# Mutating a minibinder against a stress responsive A/B barrel domain protein

The target, a stress responsive A/B barrel domain protein from Bacillota, or possibly one domain of it: MFKLKATEGMSEYDNAAEAKKRFDDVIANVKELKKGELVINSKDADQSNYTISLICDFDDIDGLNAYQVHPAHVNFAKFLGTVKTDRACIDYEFNV

The starting minibinder, 89 residues long: SRRVTVDDLLDVALDVIRYNTYAVLDVEYNGRPGHLVVFIYGDTVDLVIVDKDGDYLESVEIPVDASRDEIYEYIKKFLEENPLYFREN

Co-folded model of the target and the binder:
């Protein structure tokens, strides 16, 4: 989860929409990301909530590690670095 | 741990451009483990430092049509400002 900020000419939600477009590229280009979704906090919800959350499934830790250094993800991480103010993350394992 | 040199990264950047590939180096940056990822994005080869969680720390973008000497100077300035060390111990 990330808290985003407004930047020049872009609201918090403009930056969230841009993040969603960029994450679609990550989904398309990173085979290790088996299931990916970026969701945006509702405009009608509490605006003190995190702005976006990423929901990502990997087959194993090796897939997660490959994703974290994949050029498509790193380029996305570079954009997030310019617009985020906070990050929270949980990684958990599950059996199918 | 061995300091990453300009020549180390020059060789990597030229290979990334020539073969249209990418590279990941395991590095230490500001005393903490991370990665240097070298890849083409649009008209640049990007050298991007991320931490162990994949979060962005620092980068330089070098025109893919830059000469070898120009690439060297971009990398030299980048490493002067951002010393890196190989992490594989």
């Amino acid at each position: 989860m990330f808290k985003l900020k407004a930047t020049e000419g872009m609201s918090e939600y403009d930056n969230a929409a841009e993040a969603k477009k960029r994450f679609d590229d990550v989904i398309a280009n990173v085979k290790e990301l088996k299931k990916g979704e970026l969701v945006i906090n509702s405009k009608d919800a509490d605006q003190s909530n995190y702005t976006i959350s990423l929901i990502c499934d990997f087959d194993d830790i090796d897939g997660l590690n490959a994703y974290q250094v994949h050029p498509a993800h790193v380029n996305f991480a570079k954009f997030l670095g310019t617009v985020k103010t906070d990050r929270a993350c949980i990684d958990y394992e599950f059996n199918v | 741990s061995r300091r990453v040199t300009v020549d180390d990264l020059l060789d990597v950047a030229l290979d990334v451009i020539r073969y249209n590939t990418y590279a990941v180096l395991d590095v230490e940056y500001n005393g903490r483990p991370g990665h240097l990822v070298v890849f083409i994005y649009g008209d640049t080869v990007d050298l991007v430092i991320v931490d162990k969680d994949g979060d962005y720390l620092e980068s330089v973008e070098i025109p893919v049509d830059a000469s070898r000497d120009e690439i060297y100077e971009y990398i030299k300035k980048f490493l002067e400002e951002n010393p890196l060390y190989f992490r594989e111990n």

The site is a largely helical surface of the target. Binder strand residues Val24, His35, Val37, Phe39, Val48 and Val50, with loop residue Tyr22, cover a nonpolar patch formed by target Val69, Pro71 and Val74. Binder Phe39 and Tyr41 meet target Asn75, while binder Asp46 and Glu61 form salt bridges with target Lys78. A binder loop carrying Asp53, Asp55 and Tyr56 reaches target Gln68, Ala77, Lys78, Lys84 and Arg87.

Nothing here is measured: all structures and effects on binding are computed predictions. Each variant is made from, and compared with, the working design, meaning the best so far.

## F39Y/E61D

Problem: What happens when F39Y/E61D adds a hydroxyl on strand 2 and shortens an acid on strand 4?

Solution: The pair is predicted to be beneficial and enters the working design. Binder Tyr39 keeps the ring's contacts with target Pro71, Val74 and Asn75 and adds a hydrogen bond to Asn75. Binder Asp61 preserves the salt bridge to target Lys78. The new bond plausibly explains the gain, though neither mutation is tested alone.

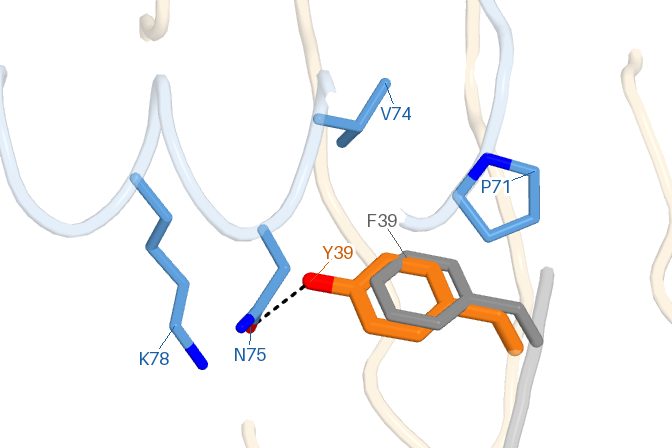
F39Y beside target Pro71, Val74, Asn75 and Lys78, with the old side chain gray, the new one orange and target residues blue. In every panel, a dashed line is a polar contact in that particular model; the discussion ignores those that don't recur across predictions.

## H35F/Y39F/D53N/Y56H

Problem: How does H35F/Y39F/D53N/Y56H fare, with two mutations on strand 2 and two in the loop after strand 3?

Solution: It is predicted to be deleterious. Binder Phe35 still covers target Val69, but Phe39 cannot hydrogen-bond to target Asn75. Binder Asn53 loses the backbone hydrogen bond to target Gln68, and binder His56 retains target Lys78 while releasing Ala77 and Gly81. These losses apparently outweigh a new contact between binder Val48 and target Lys78.

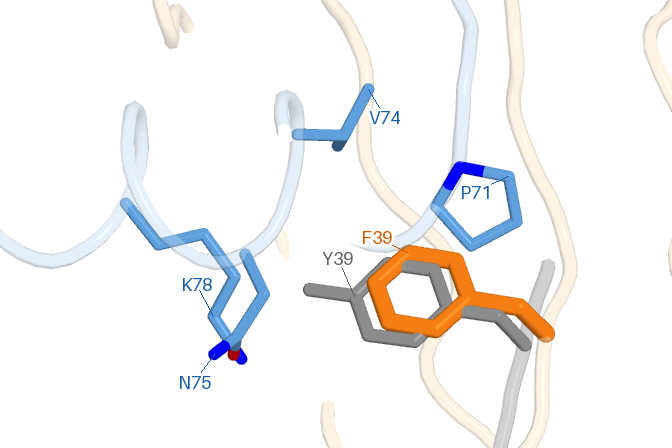
Y39F with target Pro71, Val74, Asn75 and Lys78.

## V6A/D8E/Y22P/Y41E

Problem: V6A/D8E/Y22P/Y41E alters helix 1 and replaces two tyrosines. Does it matter?

Solution: The predicted effect is neutral, and the working design stays. Binder positions 6 and 8 have no lasting contact with the target before or after. Binder Pro22 still rests on target Pro71, and binder Glu41 on target Asn75, suggesting that neither contact requires an aromatic ring.

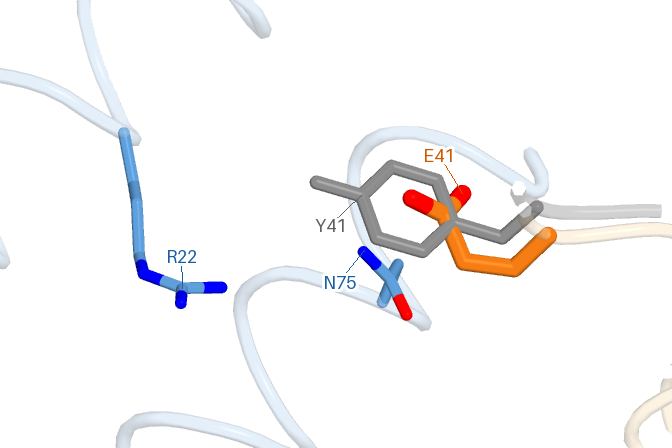
Y41E with target Arg22 and Asn75.

## Y22T/Y39V/D53L/Y56H

Problem: What follows when Y22T/Y39V/D53L/Y56H trades three tyrosines for smaller residues and a loop acid for leucine?

Solution: The prediction is deleterious. Binder Val39 reaches only target Pro71, giving up Val74 and Asn75. Binder His56 loses target Gly81, and binder Val50 slips off target Val74. Binder Thr22 and Leu53 preserve the earlier contacts, and new ones appear, including a salt bridge from binder Asp51 to target Arg87. They seem unable to make up for thinner packing at the center.

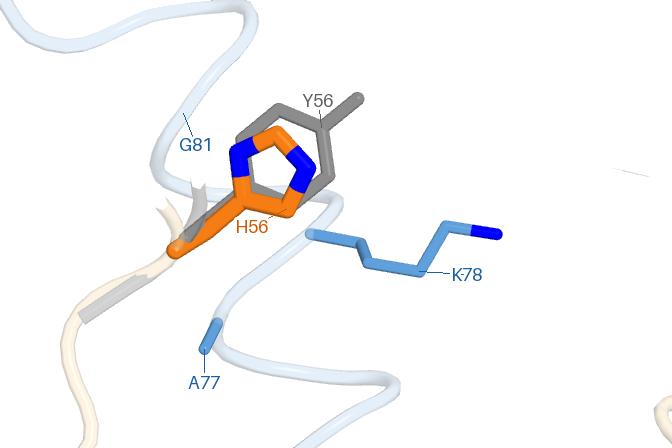
Y56H with target Ala77, Lys78 and Gly81.

## Y41T/V50K/K52Q/D55Y

Problem: Y41T/V50K/K52Q/D55Y removes a strand 2 ring, adds a charge to strand 3 and takes two from the loop. What is the effect?

Solution: It is predicted to be strongly deleterious. The variant cannot be placed reliably on the target, so its contacts are unknown. In the working design, binder Val50 lies against target Val74 and binder Asp55 pairs with target Lys84. Burying a lysine and removing that salt bridge are both plausible costs.

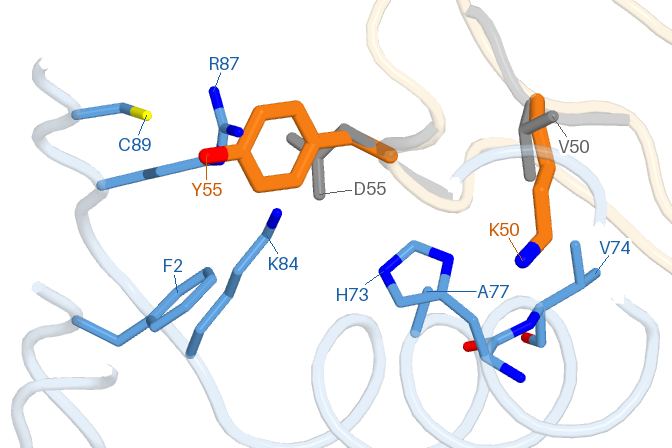
D55Y and V50K overlaid on the earlier design's pose, near target His73, Val74, Lys84 and Arg87.

## Y39N/Y41D

Problem: How do two short polar side chains on strand 2, Y39N/Y41D, compare with the tyrosines?

Solution: They are predicted to be deleterious. Binder Asn39 still touches target Pro71 and hydrogen-bonds to target Asn75, but no longer packs against Val74 or Asn75. Binder Asp41 only grazes target Asn75. The hydrogen bond appears insufficient without the packing around it.

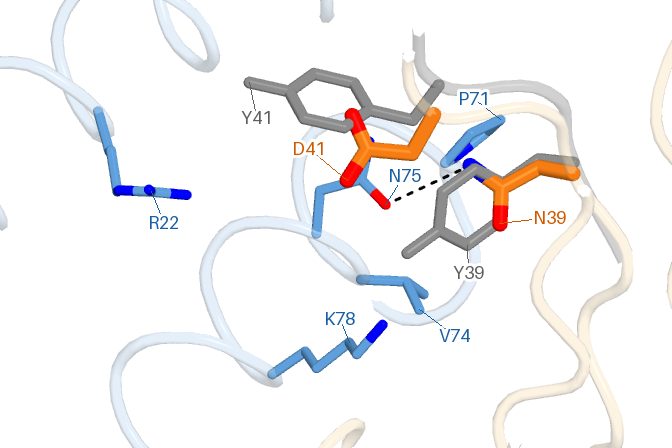
Y39N and Y41D with target Pro71, Val74 and Asn75.

## V37I/D53E

Problem: V37I/D53E adds one carbon each on strand 2 and in the loop. What comes of it?

Solution: The pair is predicted to be neutral and is not kept. Binder Ile37 reaches target Val69 as well as Val74, and binder Glu53 adds a salt bridge to target Arg87 while keeping its backbone bond. However, binder Val50 loses target Val74, so gains and losses may cancel.

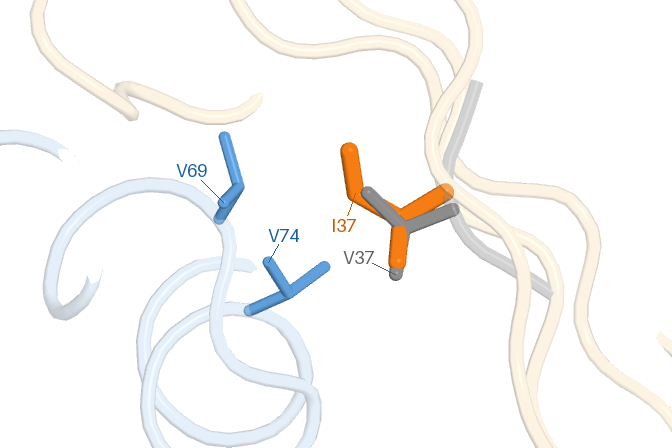
V37I with target Val69 and Val74.

## Y22F/Y39R/Y41F/G54E

Problem: What results when Y22F/Y39R/Y41F/G54E removes two hydroxyls, puts arginine on strand 2 and replaces a loop glycine?

Solution: A strongly deleterious effect is predicted, with no dependable bound structure. Binder Arg39 would bring a charge to where tyrosine covers nonpolar target Pro71 and Val74. Binder Gly54 skims target Gln68, His73 and Ala77, perhaps leaving little room for glutamate. Either could be responsible.

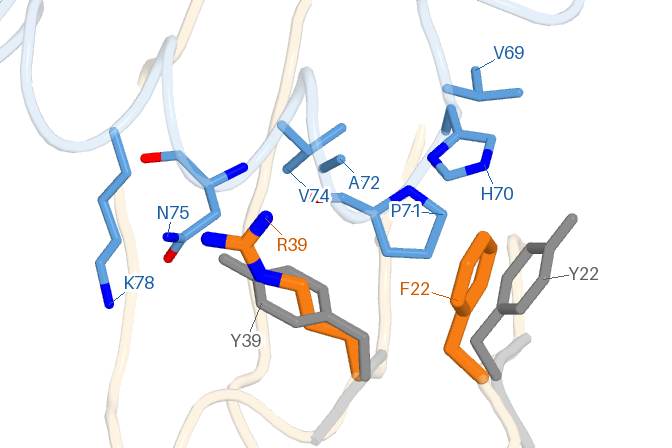
Y22F and Y39R overlaid on the earlier design's pose, near target Val69, Pro71, Val74 and Asn75.

## K52S/D53S

Problem: How does the design respond when K52S/D53S turns two charged loop neighbors into serines?

Solution: The change is predicted to be beneficial and is carried forward. Binder position 52 still only brushes target Gln68, and position 53 keeps its backbone hydrogen bond to that residue. These unchanged contacts do not explain the gain.

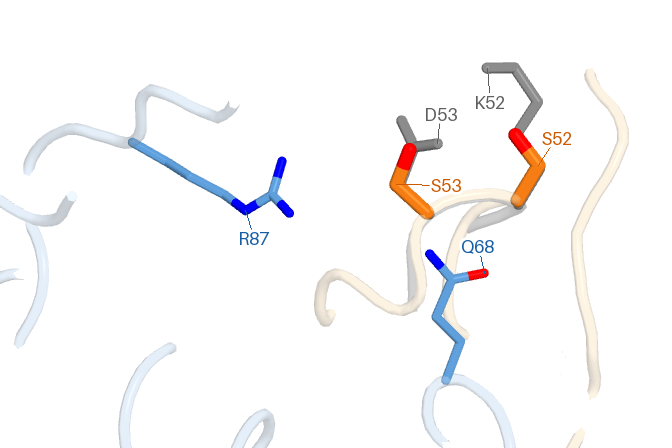
K52S and D53S with target Gln68 and Arg87.

## Y39N/Y41Q

Problem: Y39N/Y41Q puts two amides on strand 2. Which way does the prediction go?

Solution: This variant is predicted to be deleterious. Binder Gln41 trades packing against target Asn75 for a hydrogen bond to it, while binder Asn39 retains only target Pro71. Again, a polar link seems a poor substitute for a ring that also covers target Val74.

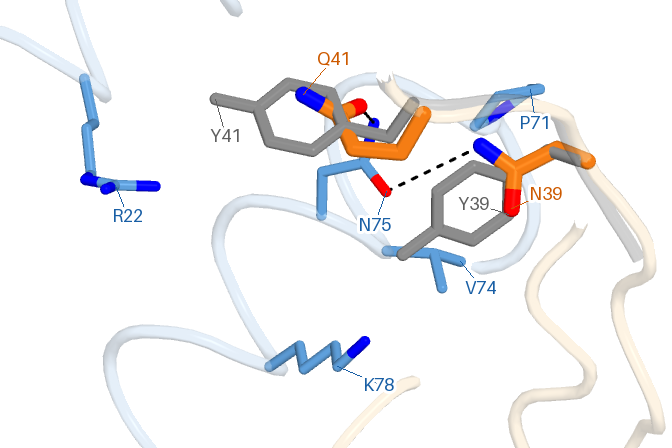
Y39N and Y41Q with target Pro71, Val74 and Asn75.

## Y41H/D46V/V50I/E88N

Problem: What is the net effect of Y41H/D46V/V50I/E88N, which shrinks a strand 2 ring, makes strand 3 more hydrophobic and removes an acid near the C terminus?

Solution: The set is predicted to be beneficial and joins the working design. Binder His41 keeps target Asn75, and the larger Ile50 keeps target Val74. Binder Val46 exchanges a salt bridge for packing against target Lys78, whose long hydrocarbon stem suits a nonpolar neighbor. Binder Asn88 makes no persistent contact.

Elsewhere, binder Ser59 now meets target Lys78, and binder Ser53 gains backbone and side-chain hydrogen bonds to target Arg87. A closer overall fit is plausible, but no single mutation can be credited.

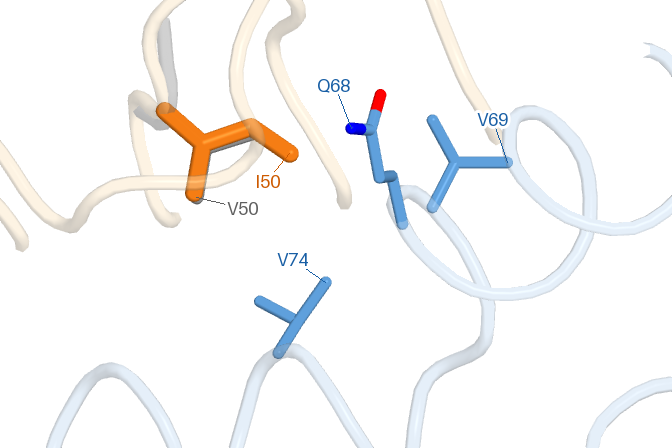
V50I with target Gln68, Val69 and Val74.

## V48A/D61S

Problem: What do smaller side chains on strands 3 and 4, V48A/D61S, bring?

Solution: Their predicted effect is deleterious. Binder Ala48 hardly reaches target Val74, and binder Ser61 offers target Lys78 a hydrogen bond in place of a salt bridge. Binder Val46 and Ser59 also lose that lysine, and binder Tyr56 loses target Gly81, suggesting that the loosening spreads beyond the mutated positions.

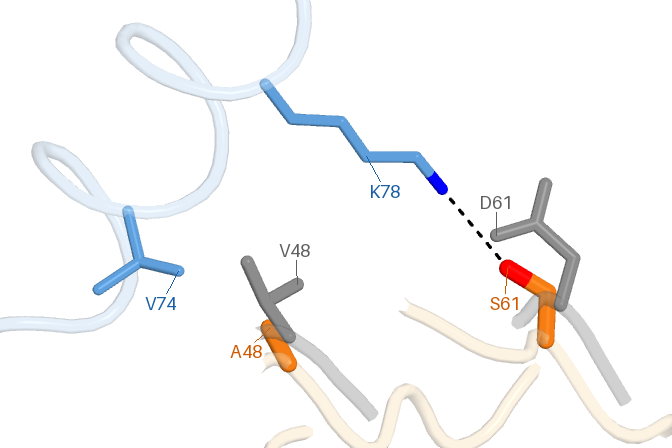
V48A and D61S with target Val74 and Lys78.

## Y39K/V48F

Problem: Y39K/V48F swaps a strand 2 ring for lysine and adds a ring on strand 3. How does the exchange turn out?

Solution: It is predicted to be strongly deleterious, and no trustworthy binding arrangement emerges. Binder Tyr39 and Val48 both lie against target Val74 in the working design. Lysine may bury a charge there, and phenylalanine may overfill the valine's space.

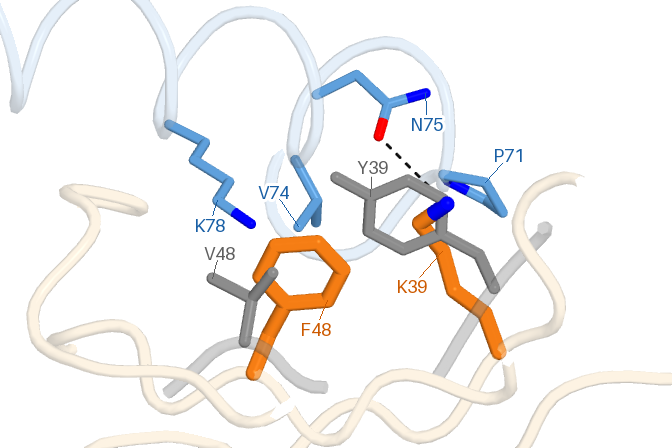
Y39K and V48F with target Pro71, Val74, Asn75 and Lys78.

## Y39K/S52L/Y56M/D61S

Problem: What if the same lysine comes with loop and strand 4 mutations, as Y39K/S52L/Y56M/D61S?

Solution: The prediction is again strongly deleterious, with the binder's placement uncertain. The variant removes the Tyr39 ring, the binder ring that covers target Ala77, Lys78 and Gly81, and the acid paired with that lysine. Every variant with a positive charge at binder position 39 has fared this badly, which implicates the charge without isolating it.

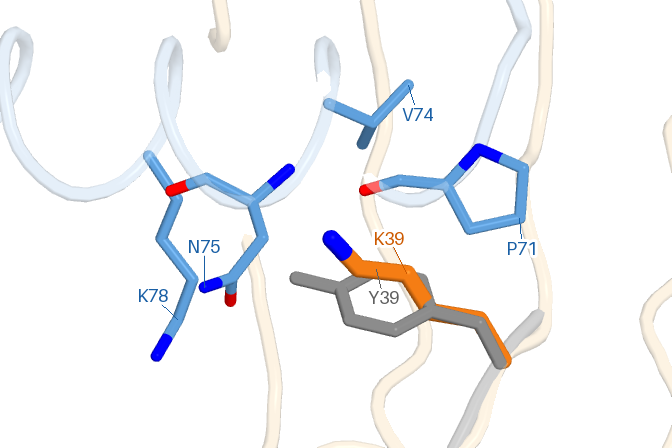
Y39K overlaid on the earlier design's pose, near target Pro71, Val74, Asn75 and Lys78.

## Y39F/S53H

Problem: What happens when Y39F/S53H restores phenylalanine on strand 2 and puts histidine in the loop?

Solution: Together they are predicted to be deleterious. Binder Phe39 preserves the packing but lacks the hydrogen bond to target Asn75. Binder His53 holds the backbone bond to target Gln68 but loses the bonds to target Arg87. Binder Val46 and Ser59 also part from target Lys78. The missing polar links probably contribute.

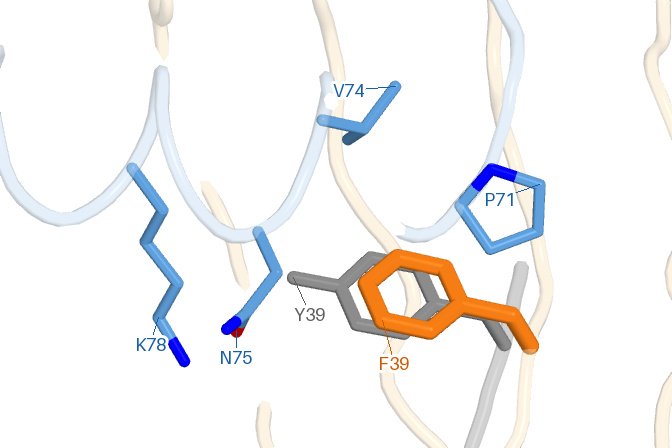
Y39F beside target Pro71, Val74, Asn75 and Lys78.

## Y39W/D55N

Problem: How does Y39W/D55N fare, with a larger ring on strand 2 and an amide replacing a loop acid?

Solution: A deleterious result is predicted. Binder Trp39 covers the same residues without hydrogen-bonding to target Asn75. Binder Asn55 packs against and hydrogen-bonds to target Arg87, but the salt bridges to target Lys84 and Arg87 are gone. Binder His41, Val46 and Ser53 also lose contacts. Extra ring area apparently does not compensate.

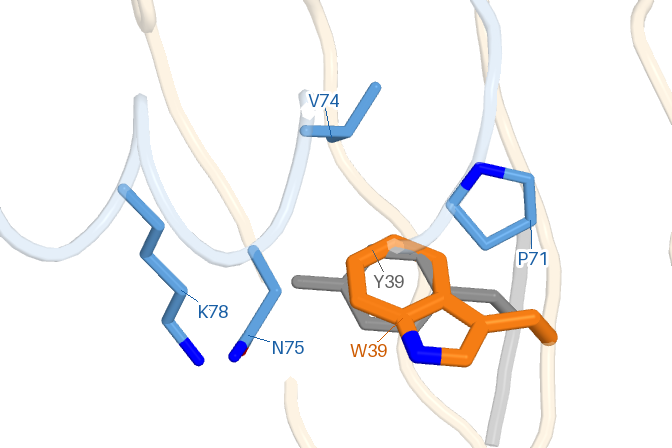
Y39W with target Pro71, Val74, Asn75 and Lys78.

## V37W/S53T/D55Y/Y56K

Problem: V37W/S53T/D55Y/Y56K enlarges a strand 2 side chain and makes the loop more positive. What is the outcome?

Solution: It is predicted to be strongly deleterious, and the complex cannot be modelled with confidence. Binder Trp37 may crowd target Val69 and Val74. The loop loses the acid paired with target Lys84 and Arg87 and gains a lysine where tyrosine meets target Lys78, so repulsion is also plausible.

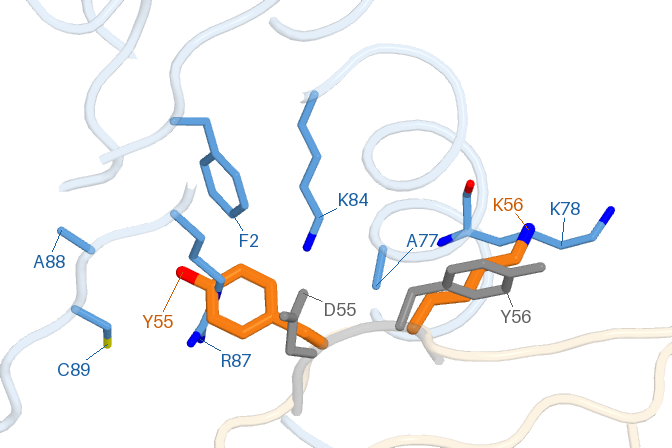
Y56K and D55Y overlaid on the earlier design's pose, near target Ala77, Lys78, Lys84 and Arg87.

## What this target wants from a binder

The best design overall carries F39Y/Y41H/D46V/V50I/K52S/D53S/E61D/E88N. It is predicted to be far better than the start, and its interface is modelled with confidence.

Its sequence: SRRVTVDDLLDVALDVIRYNTYAVLDVEYNGRPGHLVVYIHGDTVVLVIIDSSGDYLESVDIPVDASRDEIYEYIKKFLEENPLYFRNN

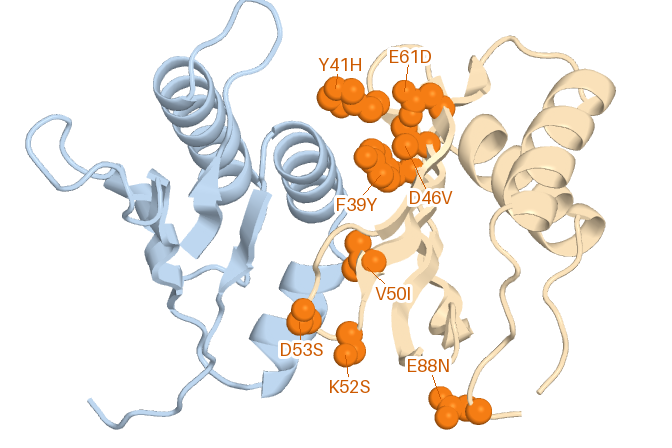
The whole final complex, with the target pale blue, the binder pale orange and side chains that differ from the start as orange spheres.

The predictions favor a hydrophobic sheet face over target Val69, Pro71 and Val74, with medium aliphatic side chains at binder positions 37, 48 and 50. At binder position 39 they favor tyrosine, the only residue tried there that combines broad packing with a hydrogen bond to target Asn75. Binder positions 22 and 41 appear more tolerant.

Around this center, they favor acids facing the target's positive charges: binder Asp55 for target Lys84 and Arg87, and binder Asp61 for target Lys78. Binder Val46 and Tyr56 pack against that lysine, with the tyrosine also covering target Ala77 and Gly81. A small polar serine at binder position 53 suits target Gln68 and Arg87.

They disfavor positive charges at binder positions 39, 50 and 56, large rings at 37 and 48, smaller side chains at 39, 48 and 56, and loss of the acids at 55 and 61. Because every variant combines mutations, each of these preferences remains an inference.